# Designing a minibinder for an acyl-CoA thioesterase

The target is an acyl-CoA thioesterase from Gemmatimonadota.

Target sequence: MADTSAGPPGDNVHSAPWFTSRVRVRSYELDALGHVNHAVYLNYLEQARFDALEAAGVSLEHLSREGWGVHVVRIEVDYRAECRMGDELVIRTRATGFRNSSMTIRQTLARRPRNAGTAPAAAGDEVTAVDAHIVAVWVGPDGRPMRIPPPVRSALSGSGSRPDESDPPPM

Starting binder sequence: GEFDLDFDFSDDLSDETEDKISERLAEIFKKEFGISPDADLSVTLLYFEEKDGEKYVHLLIFFEDGDAIYVNISEEDVKKLLNQ

Modelled complex:
């Protein structure tokens, strides 16, 4: 189960809480050099966003029933370290801003090397492998922008909601 | 026009003001592109960015046919458009 209370090391900016998820690198995710293929990191990040959204009350099944889409329109990725077979990856996801139909999301992915030995790695021992900034737009059944559903926006924003805003109706 | 008041594109921009800006930009872009005023064109404000002391507005223009254009435009230029 993902932990929503811990942020990446060094993060002092306050907005929505971090949502944490974990994945272990699998053999078929490696390139010819034995490292995680650069495109595979995008799959890890996408699944983490869906997990965060599900924790906020919107499953993929719910999206499908409503005909809603959450479309990535921009992603910027810094690759800072390599990951290998057996590494445990810790992915942290949070909303960093909201507009009427769009949201910005920060994600970090860190590896906890699968070392021999029994001592658990502390959070400060992680190596950041990916730092990403994502922009997504909510779209309705007609494929056009829709307002982010108010319960979802509240759940994802935590204490970072903008002052004086009312919950707008769906577009 | 109604957008010559002292405001800036920041996290504090209200949902109501954002709606008015989006609607006005949609009308302006229909004119700029030579598209019918009745066309279903919409503008979505994505986020605002400060870079090198300048503010920028990131937005999408959604066309009736399902195409979209991503635009990164300075706050100054957006305000010029809104005042025409």
């Amino acid at each position: 189960m993902a932990d929503t209370s811990a942020g990446p090391p060094g993060d002092n900016v306050h907005s929505a809480p971090w949502f944490t998820s974990r994945v272990r690198v699998r053999s078929y995710e490696l390139d010819a050099l034995g490292h995680v293929n650069h495109a595979v990191y995008l799959n890890y990040l996408e699944q983490a966003r869906f997990d965060a959204l599900e924790a906020a009350g919107v499953s993929l099944e719910h999206l499908s029933r409503e005909g809603w889409g959450v479309h990535v329109v921009r992603i910027e990725v810094d690759y800072r370290a390599e990951c290998r077979m057996g590494d445990e990856l810790v992915i942290r996801t949070r909303a960093t801003g909201f507009r009427n139909s769009s949201m910005t999301i920060r994600q970090t992915l860190a590896r906890r090397p699968r070392n021999a030995g029994t001592a658990p790695a502390a959070a400060g021992d992680e190596v950041t492998a990916v730092d990403a900034h994502i922009v997504a737009v909510w779209v309705g059944p007609d494929g056009r922008p829709m307002r982010i559903p108010p319960p979802v926006r509240s759940a994802l924003s935590g204490s970072g909601s903008r002052p004086d805003e009312s919950d707008p109706p769906p577009m | 026009g109604e957008f010559d008041l002292d405001f800036d594109f920041s996290d504090d921009l209200s949902d109501e003001t954002e709606d008015k800006i989006s609607e006005r930009l949609a009308e302006i872009f229909k004119k700029e592109f030579g598209i019918s005023p009745d066309a279903d064109l919409s503008v979505t404000l994505l986020y605002f960015e400060e870079k090198d002391g300048e503010k920028y507005v990131h937005l999408l223009i959604f066309f009736e046919d399902g195409d979209a254009i991503y635009v990164n435009i300075s706050e100054e230029d957006v305000k010029k458009l809104l005042n025409q």

All structures and binding outcomes here are computed predictions, with no affinity measurements behind them.

## The strands and the helix

Q: Trial 1 makes L46H/F62W in the binder. Leu46, on strand 1, packs against target Val135 and forms a backbone hydrogen bond to target Ser102; Phe62, on strand 2, rests on target Pro145. What happens?

A: The pair is predicted to be deleterious. His46 keeps the old contacts and adds target Val73, while Trp62 extends to target Val137 and Val139. Burying a polar histidine or fitting a bulky tryptophan may cost more than the added contact returns.

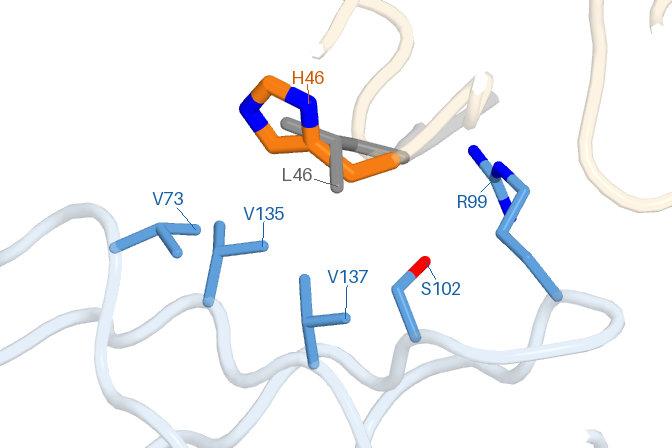
L46H near target Val73, Ser102 and Val135, with the old side chain gray, the new one orange and target residues blue. Throughout, dashed lines are the polar contacts of just the one model drawn; a bond that most other predictions lack is treated as absent in the text.

Q: Trial 2 is E18R/L45F. Glu18, on helix 1, lies against target Arg99 and Asn100, forming a salt bridge with the arginine and a hydrogen bond to the asparagine's backbone. Leu45, on strand 1, bonds through its backbone to target Ser102. How does it fare?

A: It is predicted to be strongly deleterious, and no reliable bound arrangement emerges. Repulsion between the new arginine and target Arg99 is plausible, though Phe45 may contribute.

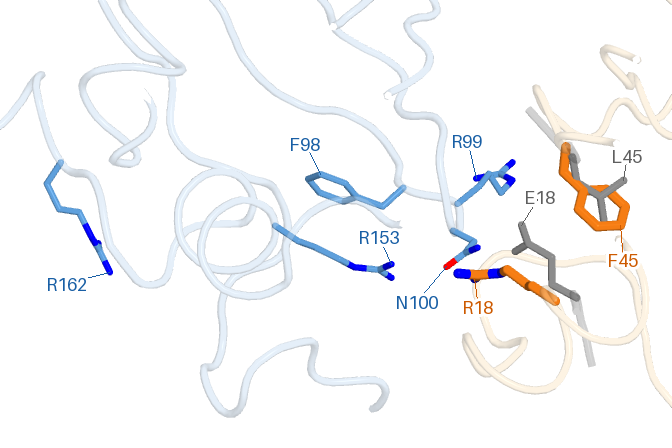
E18R/L45F with target Arg99, Asn100 and Arg153.

Q: Trial 3, D40S/L45E, replaces Leu45 along with loop residue Asp40, which holds target Arg144 through packing, a salt bridge and a backbone hydrogen bond. What follows?

A: The predicted effect is deleterious. Ser40 makes only a hydrogen bond to that arginine, and binder Ser42 loses its own. Glu45 keeps the backbone bond and touches target Arg99. The missing salt bridge is a likely cost, but neither substitution is tested alone.

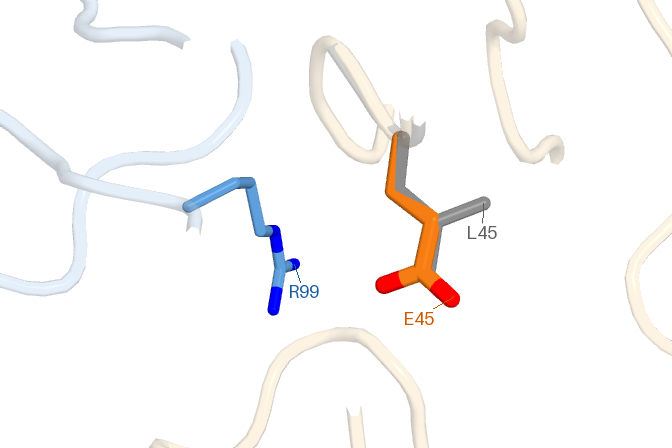
L45E beside target Arg99, with the old binder laid onto the new pose.

Q: Trial 4 combines E18A/Y47F. Glu18 pairs with target Arg99, and Tyr47, on strand 1, packs against target Thr104 and Val135. Does binding change?

A: This combination is predicted to be deleterious. Phe47 retains the packing, whereas Ala18 only grazes target Arg99. Binder Asp15 takes up a salt bridge to that arginine but loses its backbone bond to target Asn100. The contacts point toward position 18, without clearing the loss of the tyrosine hydroxyl.

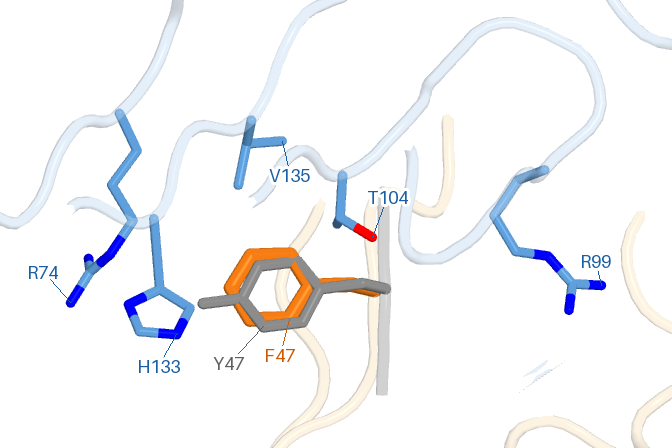
Y47F among target Thr104, His133 and Val135.

Q: Trial 5 makes E18Q alone, putting an amide in place of the carboxylate that meets target Arg99 and Asn100. What is the result?

A: The substitution is predicted to be deleterious. Gln18 still contacts target Asn100, but the salt bridge disappears, as does binder Leu13's backbone bond to target Arg99. Binder Asp11 pairs with the arginine instead, apparently without compensating. Since glutamine and glutamate are similar in size, the charge probably matters.

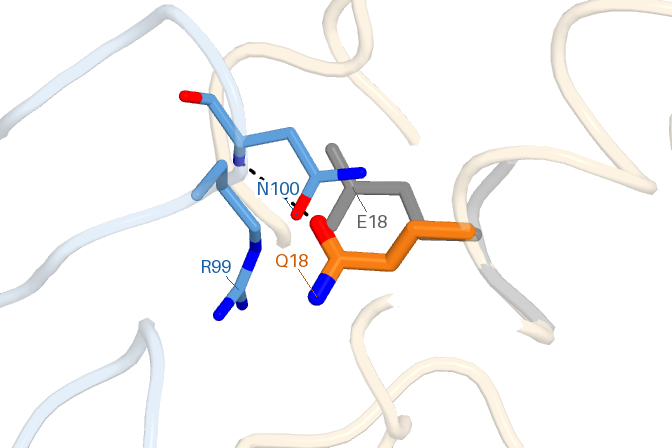
E18Q near target Arg99 and Asn100, with the old binder superimposed on the new pose.

Q: Trial 6 is Y70L, on strand 3, where Tyr70 leans on target Arg74. What does the exchange do?

A: It is predicted to be neutral, so the working design remains the starting sequence. Leu70 packs against target Val73 instead. Binder Leu60 and Phe62 gain contacts with target Val137 and Arg144, respectively, while binder Ser42 loses its hydrogen bond. These changes may roughly cancel.

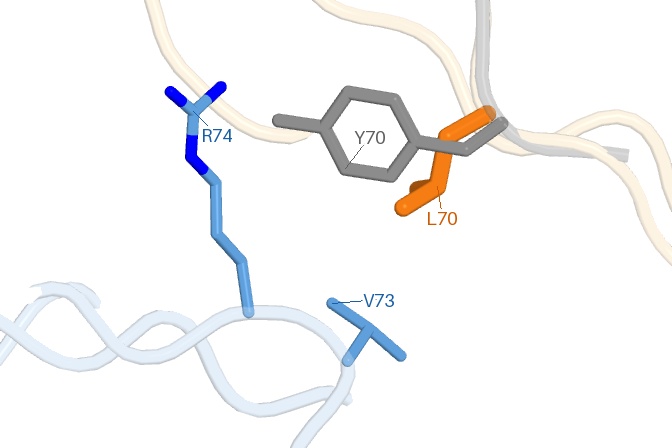
Y70L next to target Val73 and Arg74.

## The helix and the neighboring loops

Q: Trial 7 makes D15Q on helix 1. Asp15 forms a salt bridge with target Arg153 and meets target Asn100 through packing and a backbone hydrogen bond. What is the effect?

A: Here the prediction is neutral, and Asp15 stays. Gln15 preserves the contacts with target Asn100 and trades the salt bridge for a hydrogen bond to target Arg147. An uncharged polar group seems sufficient at this position.

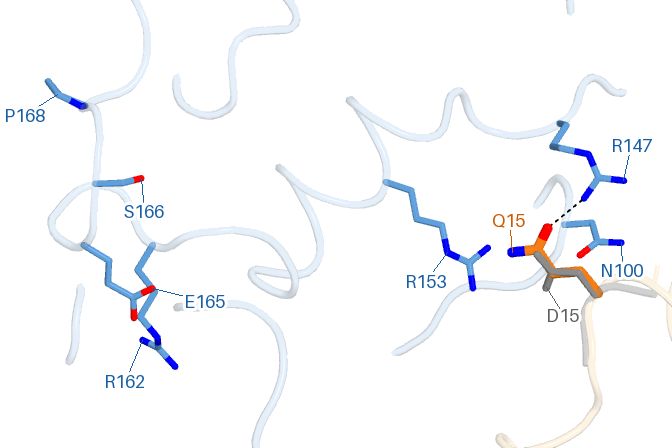
D15Q with target Asn100, Arg147 and Arg153.

Q: Trial 8, D15R/F62R, replaces the aspartate paired with target Arg153 and the ring resting on target Pro145. How does it compare?

A: The two together are predicted to be deleterious. Arg15 keeps its hold on target Asn100 but brings positive charge close to target Arg147 and Arg153. Arg62 only brushes the surface, and binder Asp40, Ser42 and Phe63 lose hydrogen bonds to target Arg144. Repulsion and poorer packing could both contribute.

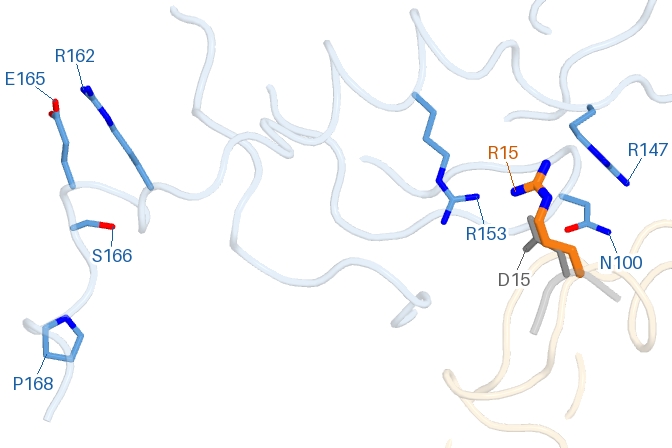
D15R with target Asn100, Arg147 and Arg153.

Q: Trial 9 is D11L/L41I, both in loops. Asp11 makes only glancing contact with target Arg99, as Leu41 does with target Arg144. What happens?

A: A deleterious effect is predicted. The new side chains remain peripheral, but binder Glu18 loses its salt bridge, and the backbone bond to target Arg99 passes from binder Leu13 to Phe9. The substitutions may act indirectly by reshaping the loops.

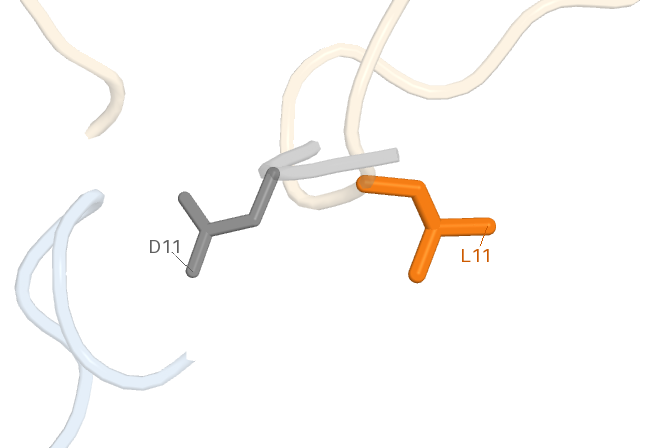
D11L, with the old binder laid onto the new pose and no target residue close enough to draw.

Q: Trial 10, E18G, removes the side chain that engages target Arg99 and Asn100. What is the outcome?

A: This is predicted to be strongly deleterious. Gly18 scarcely reaches target Arg99, and binder Asp15 loses its backbone bond to target Asn100. Unlike glutamine, glycine gives up the packing and hydrogen bond as well as the charge, and its flexibility may also loosen the helix.

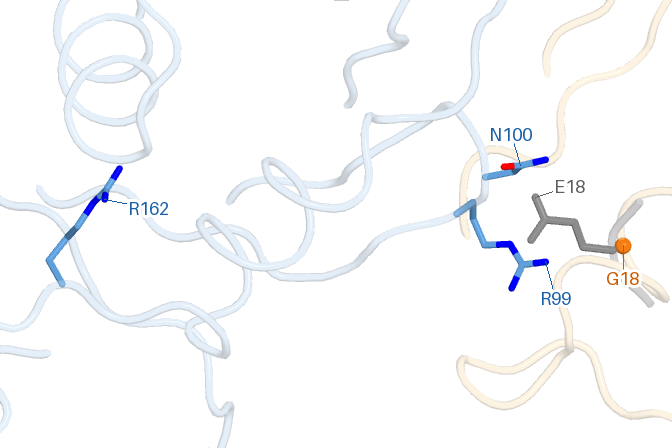
E18G beside target Arg99 and Asn100.

Q: Trial 11 makes E18V/L45V, at the glutamate facing target Arg99 and the leucine whose backbone bonds to target Ser102. How do valines fare?

A: They are predicted to be deleterious together. Val45 keeps the backbone bond, but Val18 hardly meets the target. Binder Asp15 shifts toward target Arg99, losing its backbone bond to target Asn100, and binder Asp19 loses its salt bridge to target Arg147. Disruption of the helix's polar network is the likelier cause.

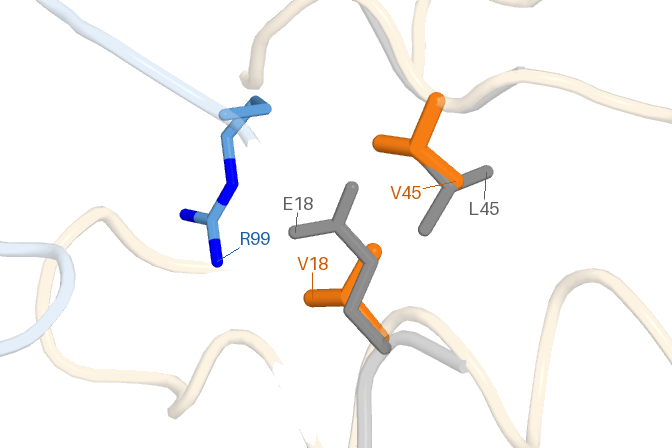
E18V/L45V near target Arg99, with the old binder overlaid on the new pose.

Q: Trial 12 is E18K/L46P. Glu18 pairs with target Arg99, while Leu46 meets target Val135 with its side chain and target Ser102 with its backbone. What follows?

A: The pair is predicted to be strongly deleterious, with no dependable placement on the target. Lysine reverses the charge, and proline lacks a backbone NH and fits strands poorly. Either could be responsible.

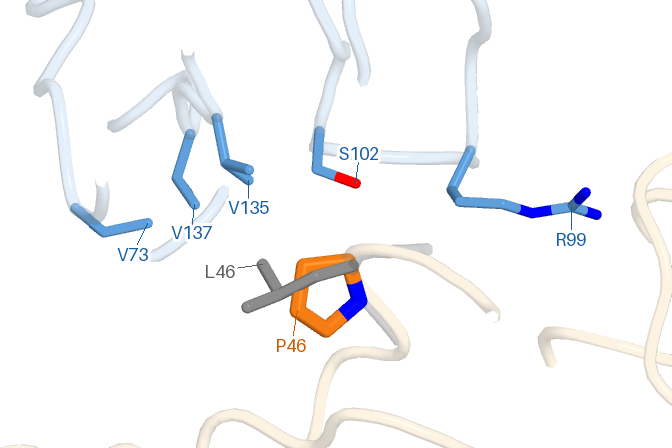
L46P near target Ser102 and Val135, with the variant laid onto the earlier design's pose.

## The sheet and the margins of the interface

Q: Trial 13 makes N72I on strand 3, where Asn72 has no consistent contact with the target. Does it matter?

A: The substitution is predicted to be beneficial, and Ile72 enters the working design. It only grazes target Arg74, but binder Tyr47 now packs against and hydrogen-bonds to target His133, and binder Tyr70 reaches target Val73. Isoleucine favors strands, so it may steady the sheet that presents these tyrosines.

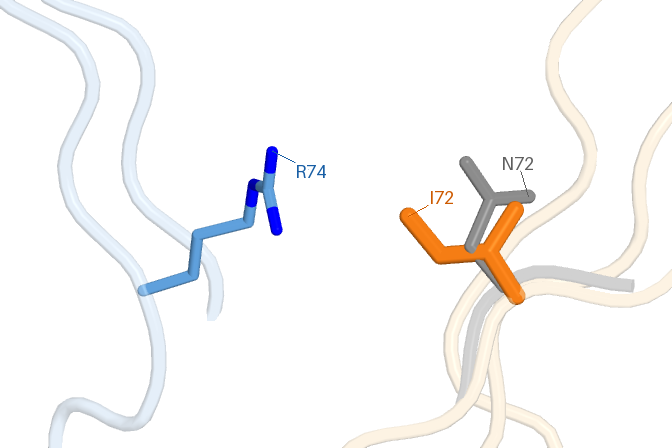
N72I near target Arg74, with the old binder superimposed on the new pose.

Q: Trial 14 is D19Q, on helix 1. Asp19 hydrogen-bonds to target Asn100 and forms a salt bridge with target Arg147. What does glutamine do here?

A: Its predicted effect is deleterious. Gln19 loses both interactions, retaining just a light touch on target Asn100. Binder Asp15 picks up a salt bridge to target Arg147, apparently an incomplete replacement. A short acidic side chain seems better placed to serve both partners.

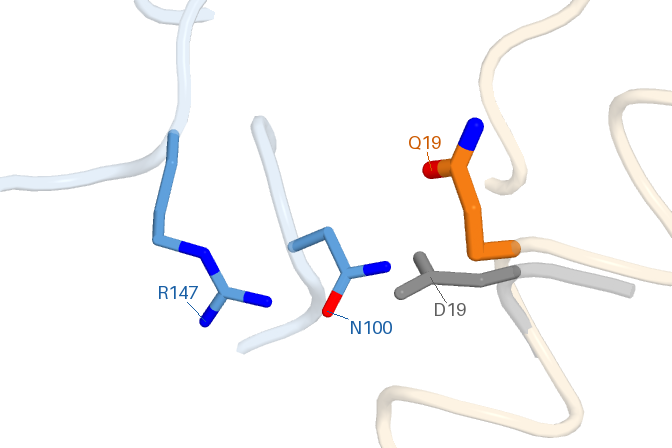
D19Q with target Asn100 and Arg147.

Q: Trial 15 combines L13A/I72L. Loop residue Leu13 bonds through its backbone to target Arg99, and Ile72 brushes target Arg74. How does it fare?

A: Together they are predicted to be strongly deleterious. Neither new residue keeps a steady target contact, binder Tyr47 leaves target His133, and binder Asp15 stops packing against target Asn100. Leu13's side chain may position its loop, and leucine may support the sheet less well than isoleucine, but the effects cannot be separated.

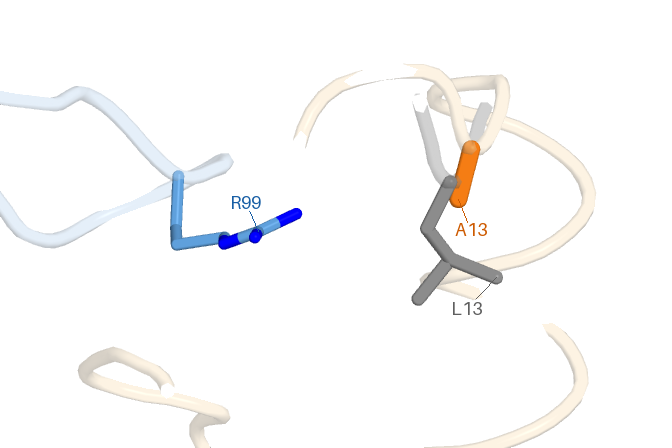
L13A near target Arg99.

Q: Trial 16 is T44V/I73V. Thr44, on strand 1, lightly touches target Ser101 and Pro145; binder Ile73, on strand 3, has no lasting target contact. What is the result?

A: This pair is predicted to be beneficial, and both substitutions join the working design. Val44 packs against target Ser101 and Pro145, while binder Val73 stays out of contact. Binder Leu46 gains target Val73, and binder Phe62 gains target Val137. Swapping threonine's hydroxyl for a methyl plausibly suits the nonpolar proline, although I73V may help through the fold.

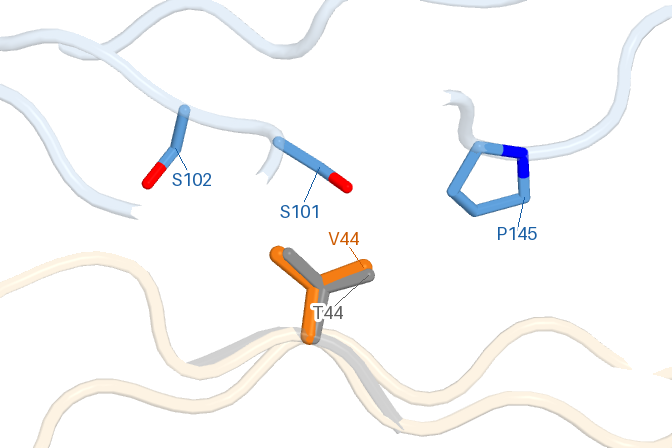
T44V with target Ser101, Ser102 and Pro145.

## The complete interface

The best design carries T44V/N72I/I73V and is predicted to bind far better than the start, with a confidently modelled interface.

Final binder sequence: GEFDLDFDFSDDLSDETEDKISERLAEIFKKEFGISPDADLSVVLLYFEEKDGEKYVHLLIFFEDGDAIYVIVSEEDVKKLLNQ

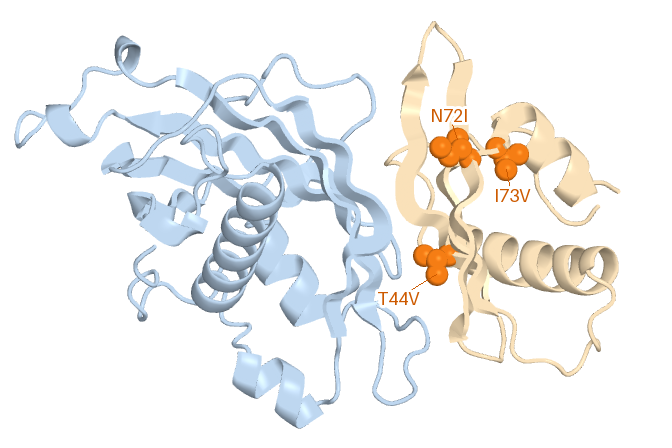
The whole final complex, with the target pale blue, the binder pale orange and side chains that differ from the start shown as orange spheres.

The predictions favor acidic residues facing the target's arginines. Binder Glu18, against target Arg99 and Asn100, has the strongest support, since every variant that replaces it fares worse. Binder Asp19 is preferred to glutamine beside target Arg147, whereas position 15 accepts either. Binder Asp40 and Ser42 hold target Arg144, though neither is tested alone.

The modelled sheet bonds to target Ser102 through the backbone of binder residues 45 and 46, and to target Arg144 through that of 62 and 63. Nonpolar or aromatic side chains at binder positions 44, 46, 47, 60 and 62 cover target Val73, Thr104, Val135, Val137 and Pro145. Binder position 70 takes tyrosine or leucine. Isoleucine is favored at 72, although the accompanying contact with target His133 does not persist in the final model.

The predictions argue against glycine at binder position 18 and, on evidence from paired substitutions, against positive charge at 15, 18 or 62, proline in strand 1, and changes that unsettle the loop around Asp11 and Leu13.